# Tuning a minibinder against a bacterial DUF4286 family protein

The binder covers a surface where a helix of the target, a bacterial DUF4286 family protein, lies beside a strand. Tryptophans and leucines make part of this patch oily, with acidic side chains along the helix and arginines on the strand.

Target sequence: MPFIARFSFDVPFGKKPAALALCKSWHRLEATLGWPEARVLEGSIGAPESRLEFEYQVESLSDLESMWNKLDDPRVAAFMEEEGNDLAPFVVPASNRWQIFRIRS

Starting binder, 93 residues: MDLVSLFREARANVPYYDPEERSFLRRVVRHNRRSYERQMRELPEEARYVDENGGEFSEEERRELQRRIRRNYRYYREAEELVKELLRKLEEQ

Here is the predicted structure of the unmutated complex.
Amino acid sequence: MPFIARFSFDVPFGKKPAALALCKSWHRLEATLGWPEARVLEGSIGAPESRLEFEYQVESLSDLESMWNKLDDPRVAAFMEEEGNDLAPFVVPASNRWQIFRIRS
Amino acid sequence: MDLVSLFREARANVPYYDPEERSFLRRVVRHNRRSYERQMRELPEEARYVDENGGEFSEEERRELQRRIRRNYRYYREAEELVKELLRKLEEQ
């Protein structure tokens, strides 16, 4: 049974273009780890303009667990330590969250 | 990866999860708990390094580093308490 795992956060004013550029670099790393391609959403009417959401479709909760465990790869830590690759400056504190949705249809 | 928000929501909803969701949560919680425990071991060592190598830092830099280390330690300790409670609830089934 497939699921959507959604990672979302708010970007500080003025930083969204840089945040999106960094997210492209993150998605390239994710692809080397075998993650599915993310659907990227920006807030519009009814959602904050600052909001970014990244949806990953997985076929099971076991697949999601395996996906997340791939972040243990030392390449991820090394990527985060390179100048400009840390996402933290682009995340409004405490706005980041993962949510899991079962796909019913 | 920061799953604290997810675990907070899960703690409130344990009775509503099916067996597959509970099993997934148990495994994910246990995996993340290892990281929190590691951080609680390693952050005191970082604090000691900063204290022992104070000449490498200005006094202001050292104070900021120590504040950050203490803040991170408190964060991981609170995350550990959250996941310990969540794991206990999941294991009661």
């Amino acid at each position: 049974m497939p699921f959507i795992a959604r990672f979302s956060f708010d970007v500080p004013f003025g930083k969204k273009p840089a945040a999106l550029a960094l997210c492209k670099s993150w998605h390239r790393l994710e692809a080397t780890l075998g993650w599915p391609e993310a659907r990227v959403l920006e807030g519009s009417i009814g959602a904050p303009e600052s909001r970014l959401e990244f949806e990953y479709q997985v076929e099971s909760l076991s697949d999601l667990e395996s996906m997340w465990n791939k972040l243990d790869d030392p390449r991820v830590a090394a990527f985060m330590e390179e100048e400009g690759n840390d996402l933290a400056p682009f995340v409004v504190p405490a706005s980041n969250r993962w949510q899991i949705f079962r796909i019913r249809s | 990866m920061d799953l604290v928000s997810l675990f907070r929501e899960a703690r409130a909803n344990v009775p509503y999860y099916d067996p597959e969701e509970r099993s997934f949560l148990r495994r994910v919680v246990r995996h993340n708990r290892r990281s929190y425990e590691r951080q609680m071991r390693e952050l005191p060592e970082e604090a000691r390094y900063v204290d022992e190598n104070g000449g490498e830092f200005s006094e202001e830099e050292r104070r900021e580093l120590q504040r950050r280390i203490r803040r991170n330690y408190r964060y991981y300790r609170e995350a550990e308490e959250l996941v310990k409670e969540l794991l206990r609830k999941l294991e009661e089934q």

All the complexes here are computed models, so the outcomes are predictions rather than measurements. Each round alters the incumbent, the best design so far, and is compared with it. Names such as W68 denote target residues, while binder residues are given by position.

## Round 1: R to Q at position 27

The predicted effect is negative. Arginine, on the binder's second helix, forms a salt bridge with E65. Neutral glutamine still rests against E65, so the lost charge pairing is the likely cost.

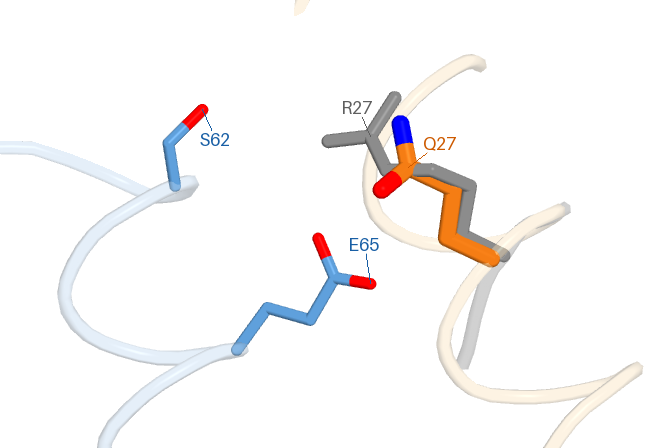
R to Q at position 27 near S62 and E65, with the old side chain gray, the new one orange and target residues blue. These views use one predicted model apiece and draw its polar contacts as dashes; only those that persist from model to model count as bonds in the text.

## Round 2: L to F at position 3, D to E at position 18, F to Y at position 24

This variant is predicted to bind far worse and cannot be placed reliably. In the incumbent, leucine 3 meets W68 and W98, aspartate 18 pairs with R102, and phenylalanine 24 nestles among L61, L64, E65, W68 and I100. Tyrosine's hydroxyl may suit that mostly oily pocket poorly, but any of the changes could be responsible.

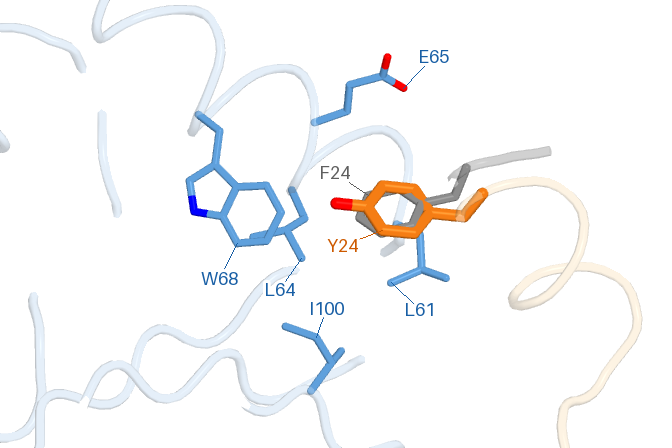
F to Y at position 24, with L61, L64, E65, W68 and I100.

## Round 3: F to V at position 24

The modelled interaction gets much weaker. The binder shifts, and valine touches L61, E65 and W68 but misses L64 and I100. This lone change suggests that the pocket needs the ring's bulk and reach.

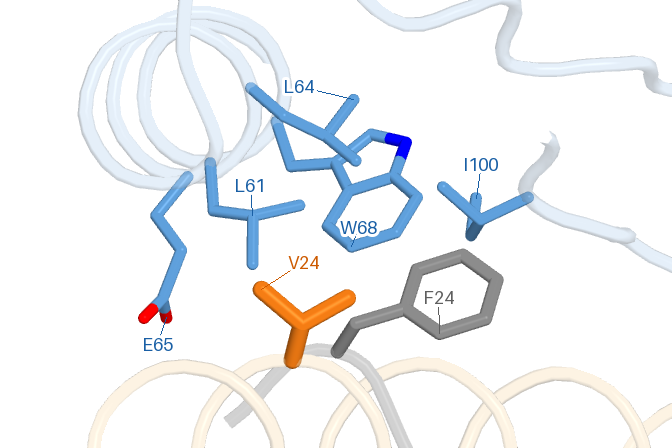
F to V at position 24 near L61, L64, E65, W68 and I100, with the old binder laid onto the new pose.

## Round 4: S to H at position 5, L to W at position 6, F to A at position 24

Predicted binding falls sharply, and no dependable pose emerges. Larger residues replace serine 5, which hydrogen-bonds to R97, and leucine 6, which touches I100. Alanine would leave the pocket emptier than valine does, though its share of the loss is unknown.

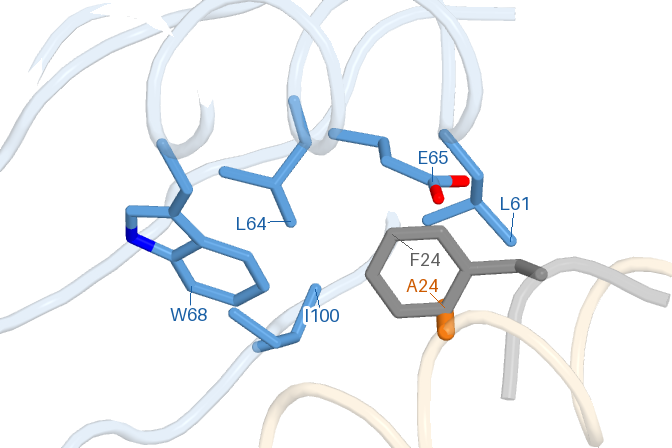
F to A at position 24, with L61, L64, E65, W68 and I100.

## Round 5: L to I at position 3, F to Y at position 24, R to D at position 27

The predicted effect is strongly negative, with the binder's placement uncertain. Aspartate puts a negative charge where arginine paired with E65, inviting repulsion. The altered hydrophobic side chains at 3 and 24 may also contribute.

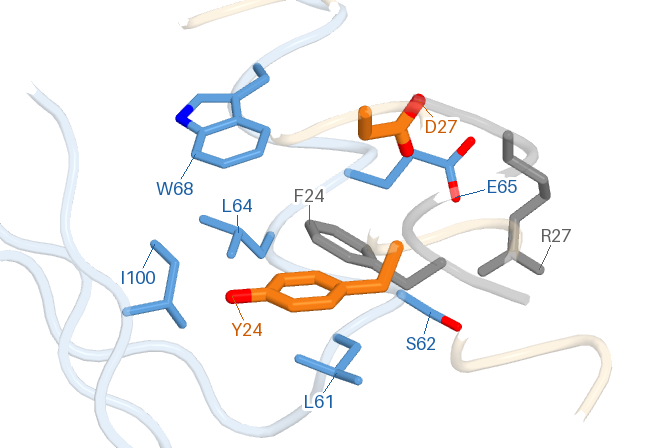
F to Y at position 24 and R to D at position 27, with L61, S62, L64, E65, W68 and I100.

## Round 6: L to V at position 3, D to F at position 18, E to A at position 20

These changes are predicted to diminish binding. Valine keeps both tryptophan contacts. Phenylalanine, in a binder loop, leans on R102 without aspartate's salt bridge, and alanine only grazes L61, where glutamate rested. Either loss could matter.

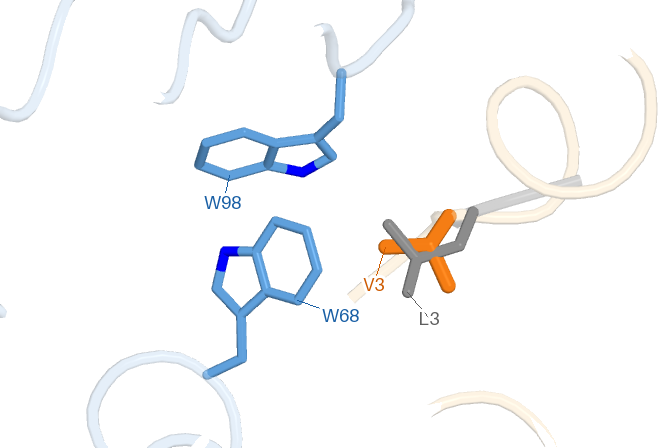
L to V at position 3, with W68 and W98.

## Round 7: D to K at position 2, L to I at position 3, F to M at position 24

The modelled interaction gets far weaker, leaving no trustworthy pose. Lysine replaces an aspartate hydrogen-bonded to N96, and isoleucine reshapes the side chain facing the tryptophans. Flexible methionine may fill the pocket less well than a flat ring, but that is untested alone.

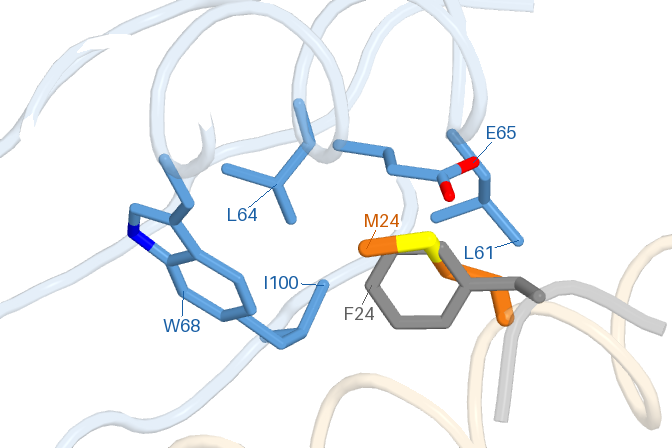
F to M at position 24, with L61, L64, E65, W68 and I100.

## Round 8: D to E at position 2

Predicted binding is essentially unchanged, and the incumbent stays. The longer glutamate loses the hydrogen bond to N96 and only brushes N96 and W98, so that bond appears dispensable.

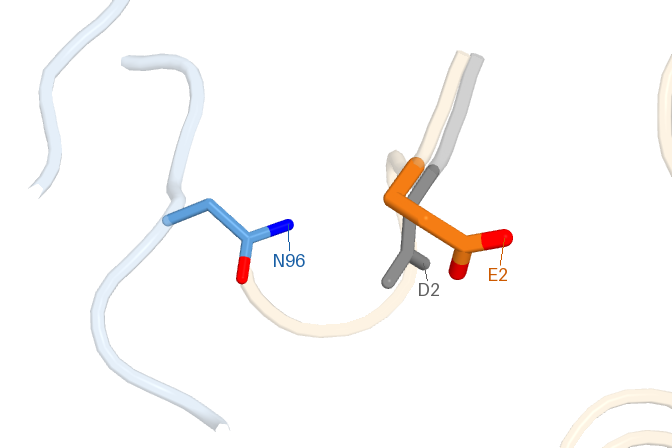
D to E at position 2, with N96.

## Round 9: E to F at position 20

The design is predicted to bind much worse. Glutamate lies against L61 near the start of the second helix, whereas phenylalanine yields no reliable pose. The ring may be too bulky here, though no contacts are available to confirm it.

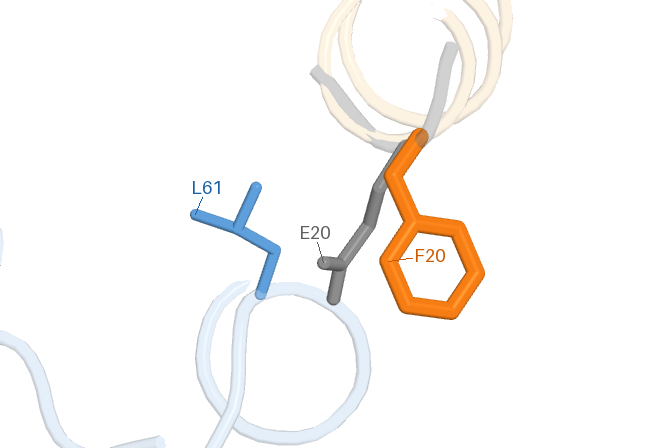
E to F at position 20 near L61, with the variant laid onto the earlier design's pose.

## Round 10: V to G at position 29, D to R at position 51, L to K at position 65

The predicted effect is positive, and all three changes pass into the new incumbent. These positions, in the second and third helices, make no steady target contact before or after, so contacts do not explain the gain. The binder's shape or added positive charge might matter.

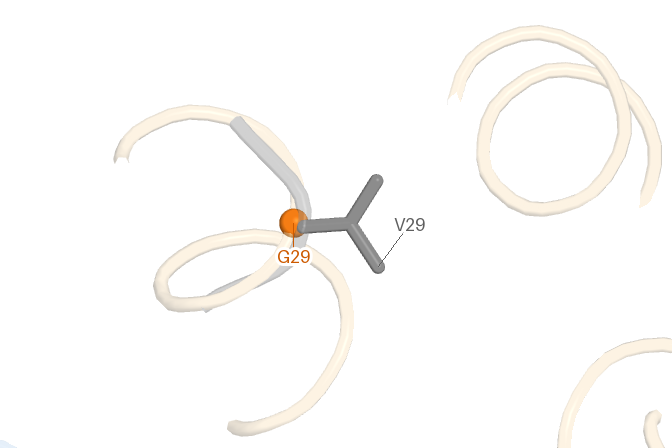
V to G at position 29, with no target residue close enough to draw.

## Round 11: H to R at position 31, E to K at position 61, R to A at position 74

The modelled interaction holds about level, so the incumbent remains. Histidine's hydrogen bond to D72 gives way to arginine's salt bridge, plus packing and a hydrogen bond with N69. Binder positions 61 and 74 make no steady contact. A richer set of contacts need not improve the prediction.

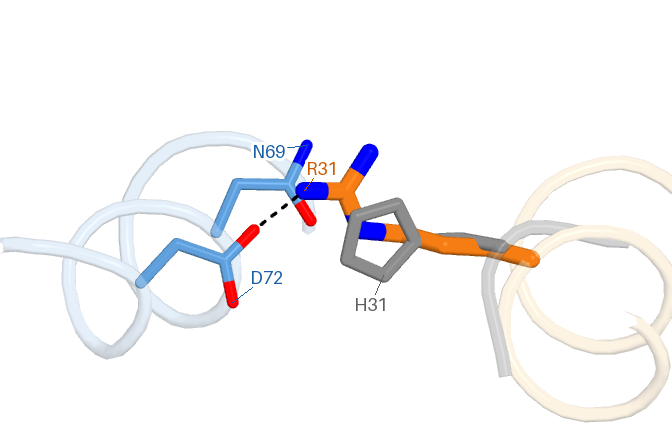
H to R at position 31, with N69 and D72.

## Round 12: L to Y at position 3, S to Q at position 5, R to S at position 27

This combination is predicted to bind worse. Tyrosine retains W68 and W98, and glutamine packs against R97, which serine now only skims. At 27, a hydrogen bond replaces the E65 salt bridge, echoing round 1. Contacts at positions 1 and 6 also shift, so the cause remains uncertain.

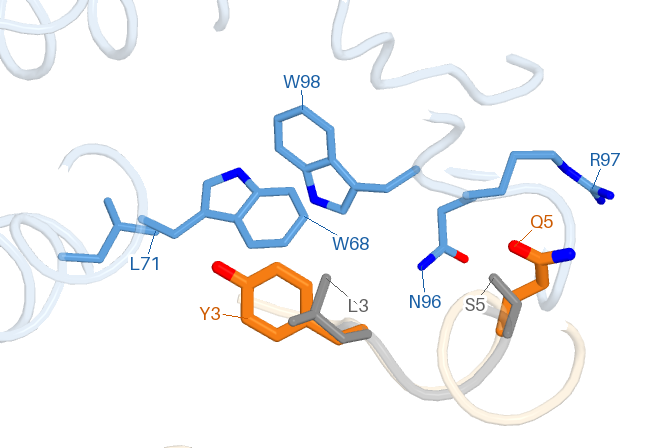
L to Y at position 3 and S to Q at position 5, with W68, L71, N96, R97 and W98.

## Round 13: R to Y at position 27

The change is predicted to diminish binding greatly. Tyrosine touches E65 and N69 and hydrogen-bonds to N69, but the salt bridge disappears, as does valine 28's contact with E65. Lost charge fits the earlier results, and the ring's bulk may add to the cost.

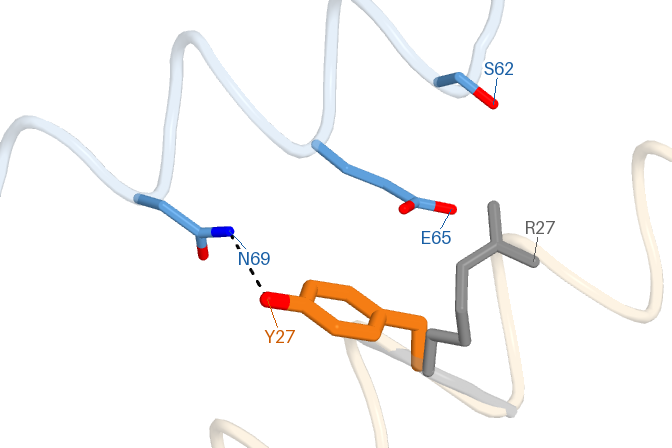
R to Y at position 27, with S62, E65 and N69.

## Round 14: A to G at position 12, E to Q at position 21, E to R at position 45

The predicted effect is neutral, and nothing is carried forward. Glutamine gives up glutamate's salt bridge to R102, keeping only faint contact with it and L61. Positions 12 and 45 have no steady target contact. Unless they compensate, this bridge matters less than the one to E65.

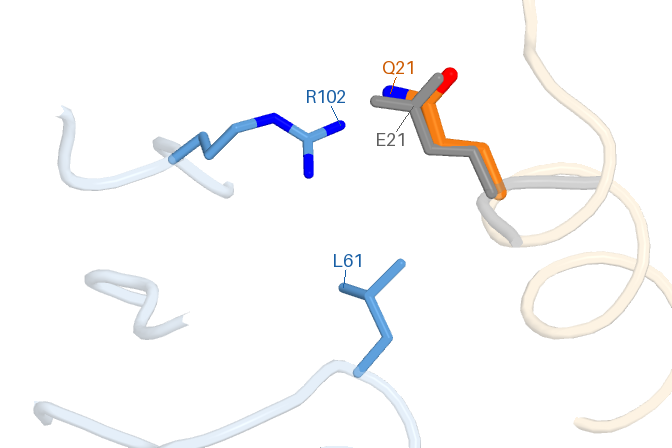
E to Q at position 21, with L61 and R102.

## Round 15: M to V at position 1

The design is predicted to bind about as well, and the incumbent stands. At the binder's tip, valine meets W68, L71 and W98 as methionine does, so a smaller hydrophobic residue seems sufficient.

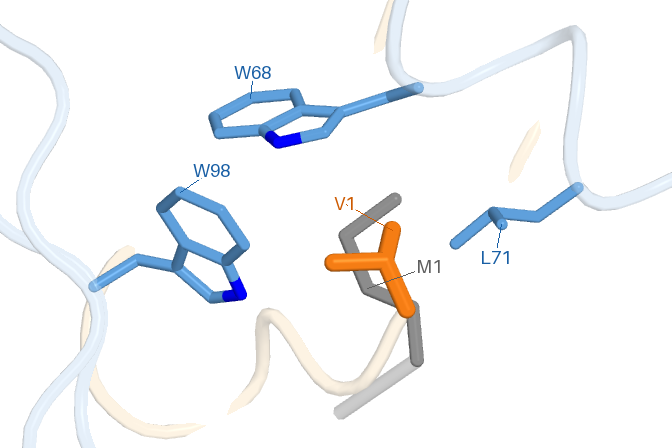
M to V at position 1, with W68, L71 and W98.

## Round 16: S to D at position 5, E to R at position 21, F to Y at position 24

The predicted effect is heavily negative, and the pose is unreliable. Aspartate replaces the serine near R97, arginine sets a like charge against R102, and tyrosine again replaces the pocket's phenylalanine. Each variant with that tyrosine fares badly, but always alongside other changes.

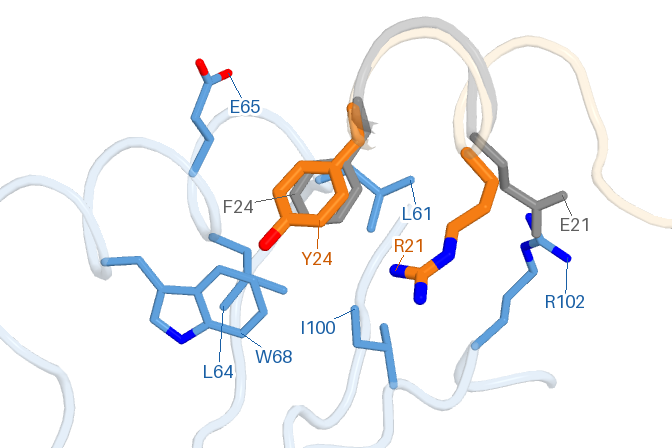
F to Y at position 24 and E to R at position 21 near L61, L64, E65, W68, I100 and R102, with the variant laid onto the earlier design's pose.

## Round 17: N to W at position 32

This change is predicted to boost binding and joins the incumbent. Asparagine makes no steady contact, while tryptophan reaches from the second helix to pack against L71 and D72 and hydrogen-bond to N69. Its broad ring, with a polar NH, plausibly suits this mixed surface. Elsewhere, methionine 1 trades W68 for F7 and W35, the backbone at 2 hydrogen-bonds to W98, and positions 6 and 24 leave I100.

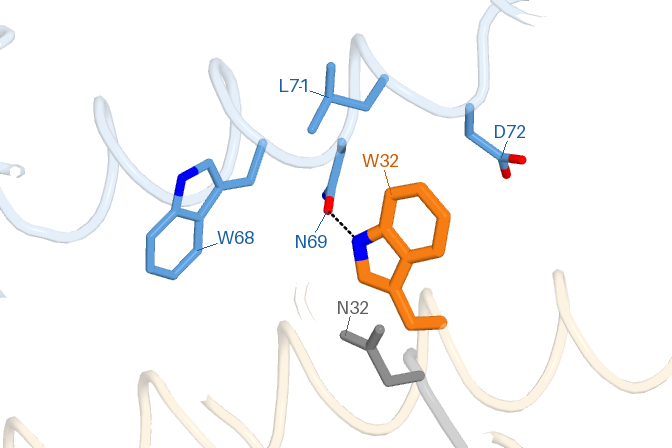
N to W at position 32, with W68, N69, L71 and D72.

## Round 18: E to K at position 37, N to F at position 72, R to K at position 77

The modelled interaction gets weaker, so the incumbent is kept. None of these binder positions contacts the target steadily, before or after. The effect may be indirect: contacts from the binder's tip to F7 and from its backbone to W98 vanish, while those with N96 and I100 return.

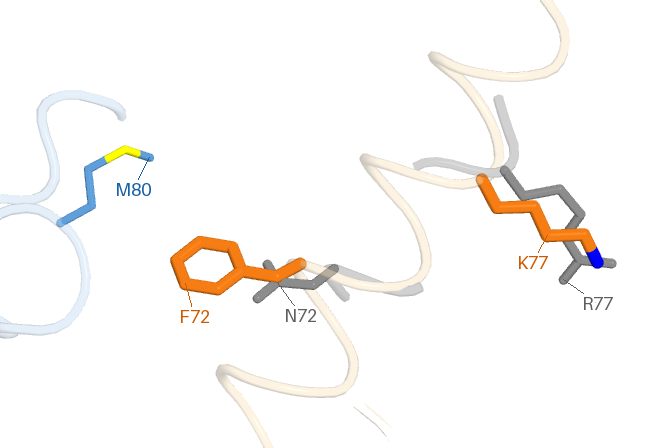
N to F at position 72 and R to K at position 77, with M80.

## What the target wants from a binder

The best design comes from round 17, adding tryptophan 32 to glycine 29, arginine 51 and lysine 65. It is predicted to bind better than the start, with a confidently modelled interface.

Final binder: MDLVSLFREARANVPYYDPEERSFLRRVGRHWRRSYERQMRELPEEARYVRENGGEFSEEERREKQRRIRRNYRYYREAEELVKELLRKLEEQ

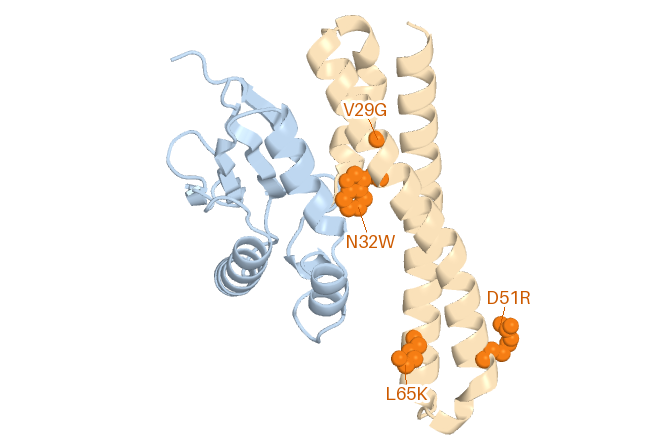
The final complex, target pale blue and binder pale orange, with side chains that differ from the start as orange spheres.

The predictions favor phenylalanine at position 24 against L61, L64, E65 and W68, positively charged arginine at 27 paired with E65, and tryptophan at 32 across N69, L71 and D72. Hydrophobic residues at 1, 3, 6 and 28 cover the target's W68 and W98 patch, while histidine 31, serine 35 and arginine 38 give D72 polar partners.

There appears to be some latitude at positions 1, 2, 21 and 31. The models argue against shrinking position 24, removing the charge at 27 or putting phenylalanine at 20. Changes away from the interface also deserve checking, since they can move the prediction either way.